# Nanobody design against a Spirochaetales Impact N-terminal domain-containing protein

The binder covered a surface of strands, loops and one helix on its target, an Impact N-terminal domain-containing protein from Spirochaetales. All structures and binding effects described here were computed, not measured, and may be mistaken.

Target sequence: MKVLMRYASSELNVKSSRFLAEIFPINSAAEARELLKSQKGKYEDARHVVHAFIAGENGEVLGCSDDGEPSGTAGRPALAVLKGSGITNIMLTITRWFGGTLLGTGGLVKAYSDSAKLVLQEASTEELIKKEPFQFECSYSEWENLKRSLDEFSVEMLQADYSEKVRVNGQIPLEKKAPFEAFIENASKGGISLVFPMYDRF

Starting nanobody (VHH): ELQLVESGGGLVQAGGSLTVSCAASGFTFSLSDMHWSRQAPGKERELVATIRPDGSTNYADTVKGRFTISRDNAKNTLYLQMNSLKPEDTAMYYCARALVPGYGLFYWGQGTQVTVSG

Residues are numbered sequentially along each chain, not by an antibody scheme. Of the nanobody's three binding loops, CDR1 initially lay against the target helix at E31 and E34, while CDR3 reached target V3, M5, E31, E57 and L128 to K130. The framework touched target L158 and F202. Each trial modified the parent sequence, meaning the best design up to that point.

## CDR3 and neighboring loop positions

The first trial made the change L105→Q in CDR3, where leucine had only grazed target V3 and E127. The modelled interaction got stronger, and the change was kept. Glutamine hydrogen-bonded to the target backbone at E127 and I129 and rested against L128 and I129. Its amide probably satisfied exposed backbone groups, which leucine cannot do.

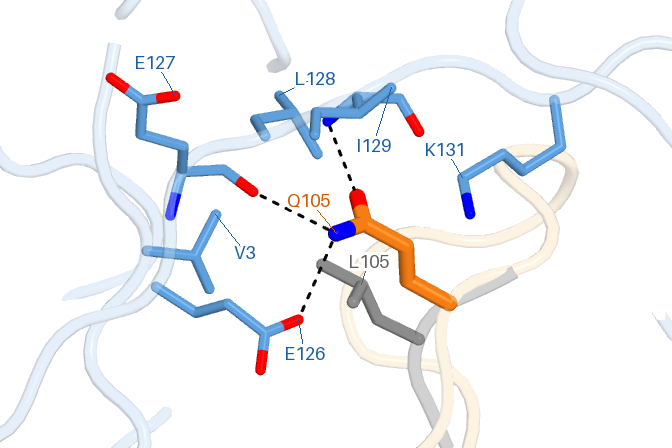
L105→Q near target V3 and E126 to I129, with the old side chain gray, the new one orange and target residues blue. These views use one predicted model apiece and draw its polar contacts as dashes; the text goes by what most predictions agree on, which may be fewer bonds.

In R52→T/Y103→F, the CDR2 arginine had marginal contact with target D200 and F202, while the CDR3 tyrosine hydrogen-bonded to target E57 and lay along L128 to K130. The pair was predicted to be neutral and was not retained. Threonine made no lasting contact, and phenylalanine preserved the packing and a backbone bond to target K131. This suggested that the ring mattered more than its hydroxyl.

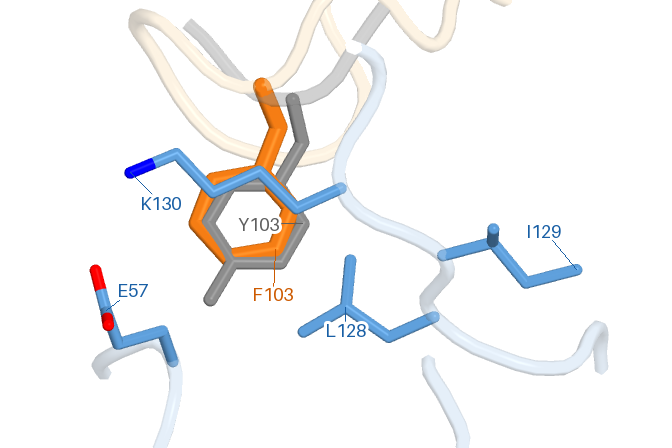
Y103→F beside target E57, L128, I129 and K130.

T28→N/R52→Q replaced the same arginine along with a CDR1 threonine that touched target E31 and E34. The calculation disfavored the pair. Asparagine held E31 but not E34, and glutamine found no stable partner. Reduced helix packing was a possible cause, although neither change was tested alone.

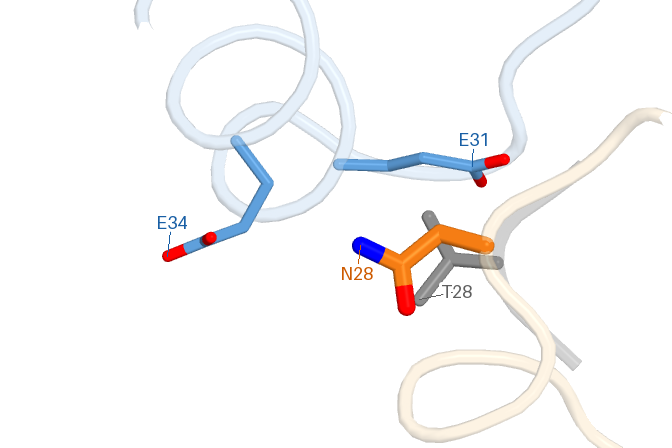
T28→N with target E31 and E34.

Next came T50→A/R97→Y. In CDR2, T50 had brushed target F202, and in CDR3, R97 formed a hydrogen bond to target N27 and a salt bridge to E31. The predicted effect was strongly deleterious, and the binder could not be placed reliably. Loss of the charge pairing may have contributed.

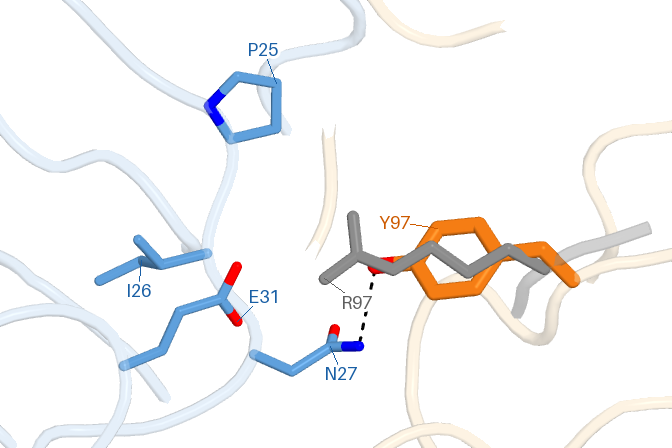
R97→Y near target P25, I26, N27 and E31.

N58→H/A98→K altered a CDR2 asparagine that bonded to the backbone of target R201 and touched F202, and a CDR3 alanine just within reach of target N27. The modelled interaction got weaker. Yet histidine kept both contacts, and lysine added a salt bridge to target D200 and a bond to the F202 backbone, so the contacts did not explain the result.

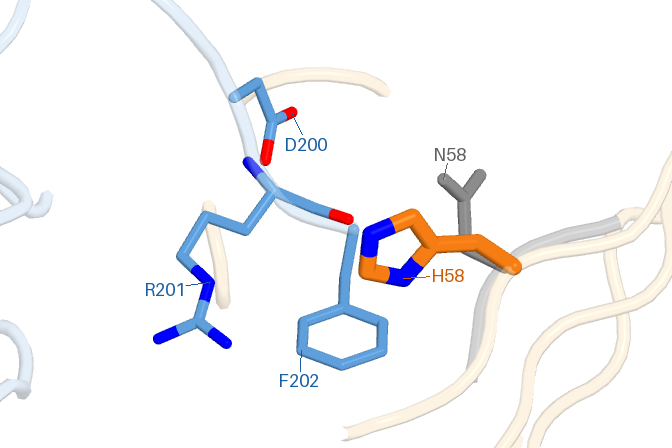
N58→H beside target D200, R201 and F202.

S32→K/R97→Y changed a CDR1 serine that skimmed target N27, together with the arginine that engaged N27 and E31. This combination was disfavored by the calculation and gave no dependable structure. Both variants carrying Y97 had lost ground, which pointed to a role for the arginine without isolating it.

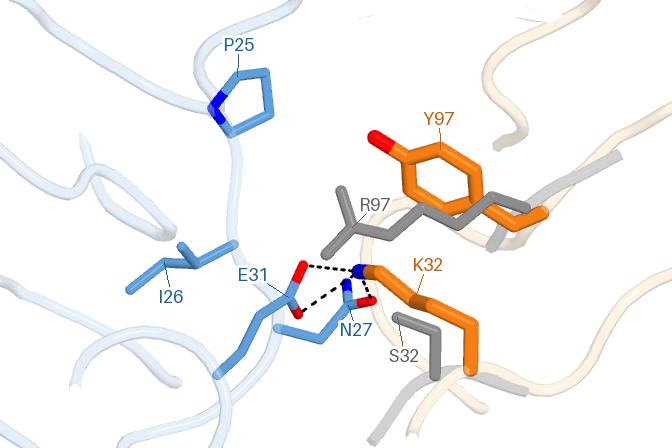
S32→K/R97→Y with target P25, I26, N27 and E31.

## CDR1 and the region around the target helix

The parent sequence still carried only L105→Q when F27→R/T28→H was tried. Binder F27 had lightly touched target E31, and T28 sat against E31 and E34. The prediction was neutral, leaving the parent sequence in place. Histidine contacted E31 while arginine took over the packing against E34, so gains and losses may have cancelled.

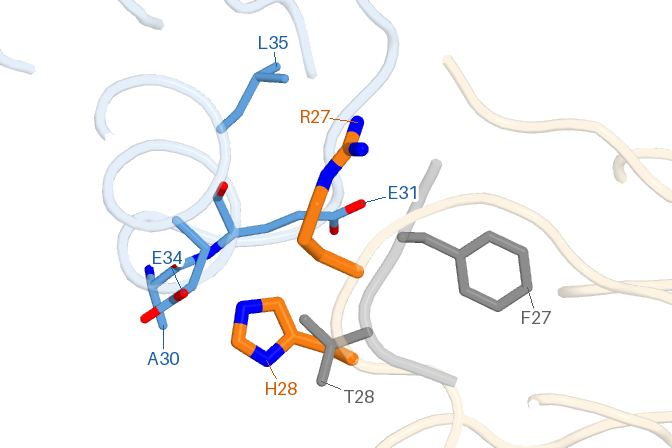
F27→R/T28→H near target A30, E31, E34 and L35, with the old binder overlaid on the new pose.

T28→I/P53→S replaced that helix-facing threonine and a CDR2 proline with no persistent target contact. The calculation favored the pair, and both changes were carried forward. Isoleucine kept the contacts with target E31 and E34 and also reached L35, while serine stayed unengaged. Added hydrophobic packing was a plausible reason, though an effect of serine on its loop could not be excluded.

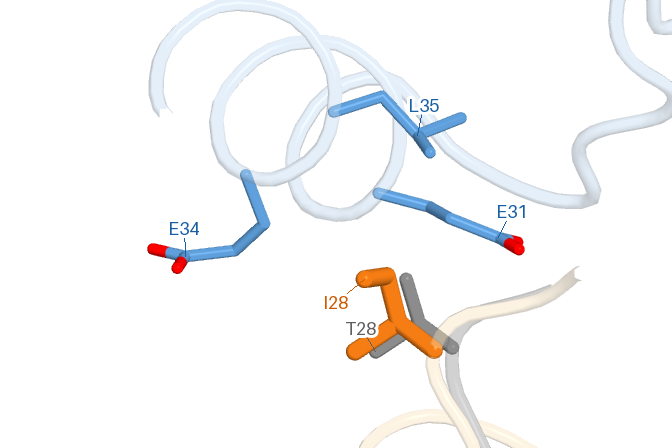
T28→I beside target E31, E34 and L35.

In F27→W/S32→F, the old phenylalanine had only grazed target E31, and the serine by now had no regular partner. The modelled interaction got much stronger, and this became the parent sequence. Both new rings lay against target P25, with F32 also meeting target N27. Binder L2 gained contacts with target M5 and R6, and binder G26 paired backbones with target Y7, while I28 left target E31 and E34. Aromatic rings pack well against proline, which may have helped reseat CDR1, but their separate contributions were unresolved.

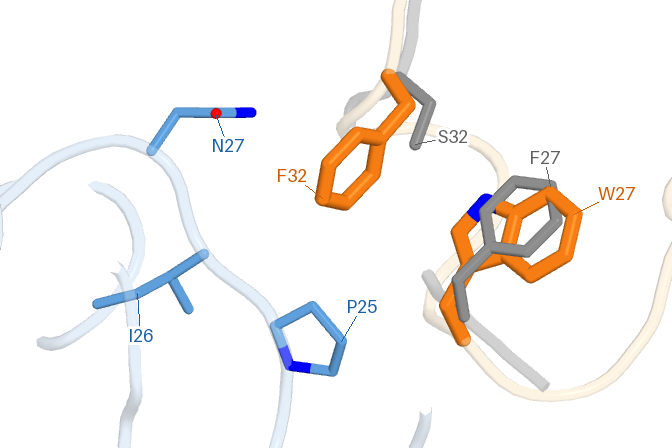
F27→W/S32→F near target P25, I26 and N27, with the old binder overlaid on the new pose.

L31→R/F32→S then exchanged the ring lying on target P25 and N27, plus a leucine that touched target E31 and bonded through its backbone to N27. The pair was strongly disfavored by the calculation. Neither new residue held a contact, and the binder shifted, losing the interactions made by its L2 and G26. The two nonpolar side chains had probably helped hold CDR1 in position.

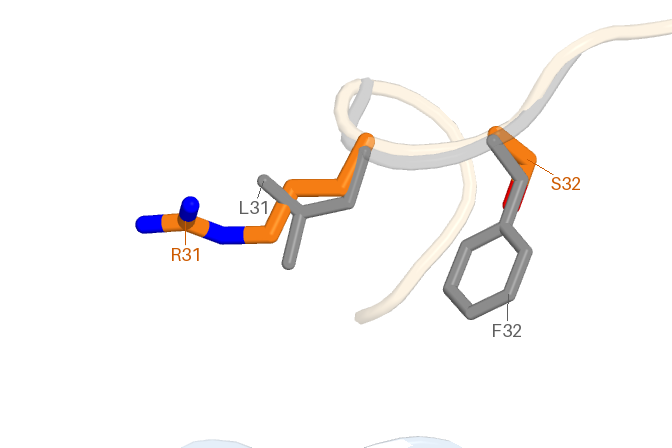
L31→R/F32→S, with the old binder overlaid on the new pose and no target residue near enough to draw.

## CDR3 on the target strands and CDR2 at the C-terminus

P101→N/Q105→V changed a CDR3 proline resting on target N27 and the glutamine bonded to the backbone of target E127 and I129. It was predicted to be highly deleterious, and no reliable complex emerged. Valine cannot form side-chain hydrogen bonds, and removing proline may also have loosened the loop.

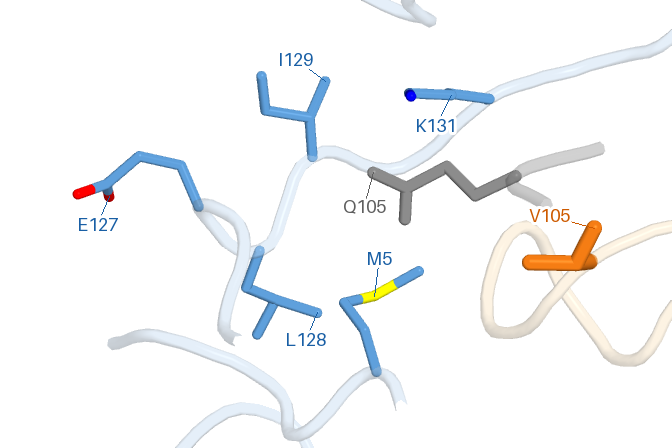
Q105→V near target M5, E127 to I129 and K131.

Before L99→Y/G104→N, the leucine nestled among target V3, M5 and E126, and the glycine backbone bonded to target Q171. The modelled interaction became far weaker, with the binder's placement uncertain. Larger side chains may have crowded the site, or the loop may have needed glycine's conformational freedom.

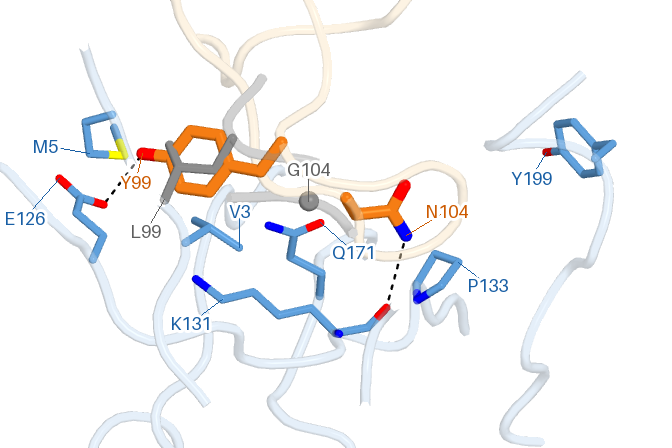
L99→Y/G104→N among target residues including V3, M5, E126 and Q171.

The single change N58→M replaced a CDR2 residue that, in this parent sequence, touched only target F202. The calculation disfavored it heavily. Methionine still met F202, so the local contacts offered no explanation. Elsewhere, binder W27 lost its packing against target P25, as did binder R97 against target M5, suggesting an indirect effect.

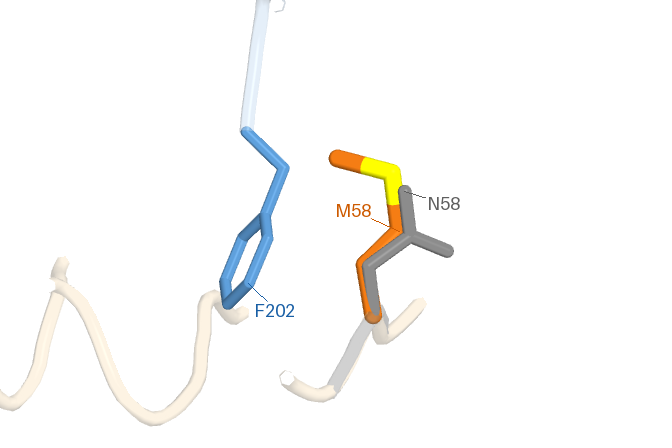
N58→M beside target F202, with the old binder overlaid on the new pose.

Y103→G/Q105→N removed the ring covering target E57, L128 and K130 and shortened the side chain bonded to target E127 and I129. The predicted effect was severely deleterious. Glycine scarcely reached the target, the binder moved, and its L2 and G26 contacts disappeared. Asparagine kept both bonds to the backbone and added one to target E126, making loss of the ring the likelier, though unproven, cause.

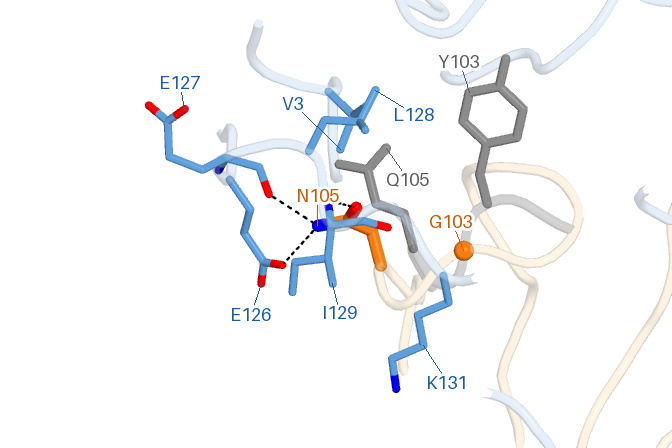
Y103→G/Q105→N near target V3, E126 to I129 and K131, with the old binder overlaid on the new pose.

Q105→L restored the starting leucine in place of the glutamine bonded to target E127 and I129. The modelled interaction got much weaker, and no trustworthy binding arrangement was found. This isolated reversal supported the inference that the position needed a hydrogen-bonding side chain.

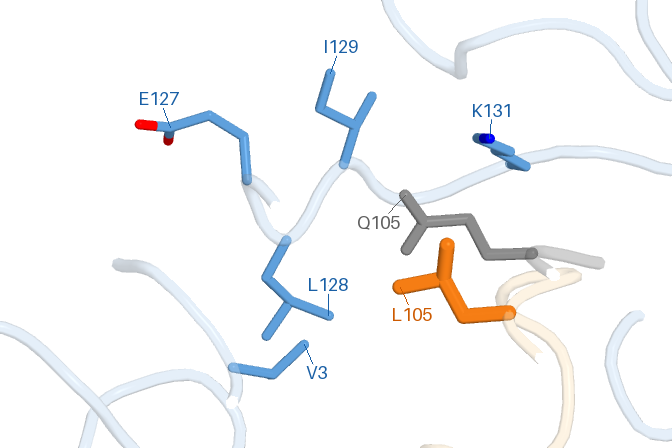
Q105→L near target V3, E127 to I129 and K131.

## The complete interface

The best design, from the ninth trial, carried F27→W/T28→I/S32→F/P53→S/L105→Q. The calculation strongly favored it over the starting nanobody and modelled its interface with confidence.

Final sequence: ELQLVESGGGLVQAGGSLTVSCAASGWIFSLFDMHWSRQAPGKERELVATIRSDGSTNYADTVKGRFTISRDNAKNTLYLQMNSLKPEDTAMYYCARALVPGYGQFYWGQGTQVTVSG

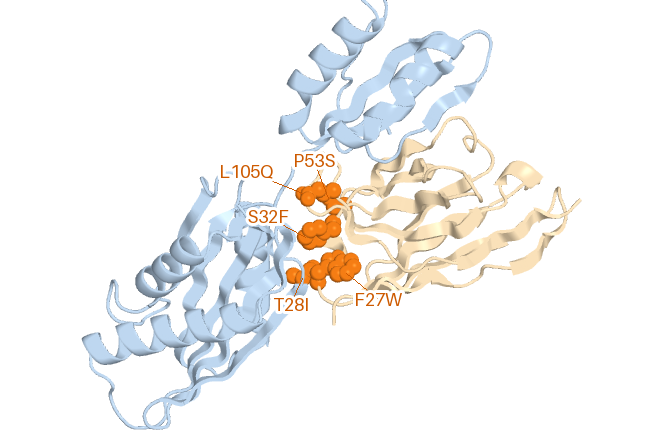
The whole final complex, with the target pale blue, the binder pale orange and side chains that differ from the start as orange spheres.

The predictions most clearly favored glutamine at binder position 105, bonded to the backbone of target E127 and I129. Combined changes further suggested a preference for aromatic rings at 27 and 32 around target P25, a hydrophobic residue at 28 beside target F24 and L35, and tyrosine or phenylalanine at 103 against target E57, L128 and K130. The favored design also retained binder L31 at the helix, R97 and L99 against target M5, P101 and G104 in CDR3, and N58 beside target F202.

The calculations argued against nonpolar residues at 105 and methionine at 58 and, from paired changes only, against tyrosine at 97, extra bulk at 99 and 104, or removal of the rings at 32 and 103.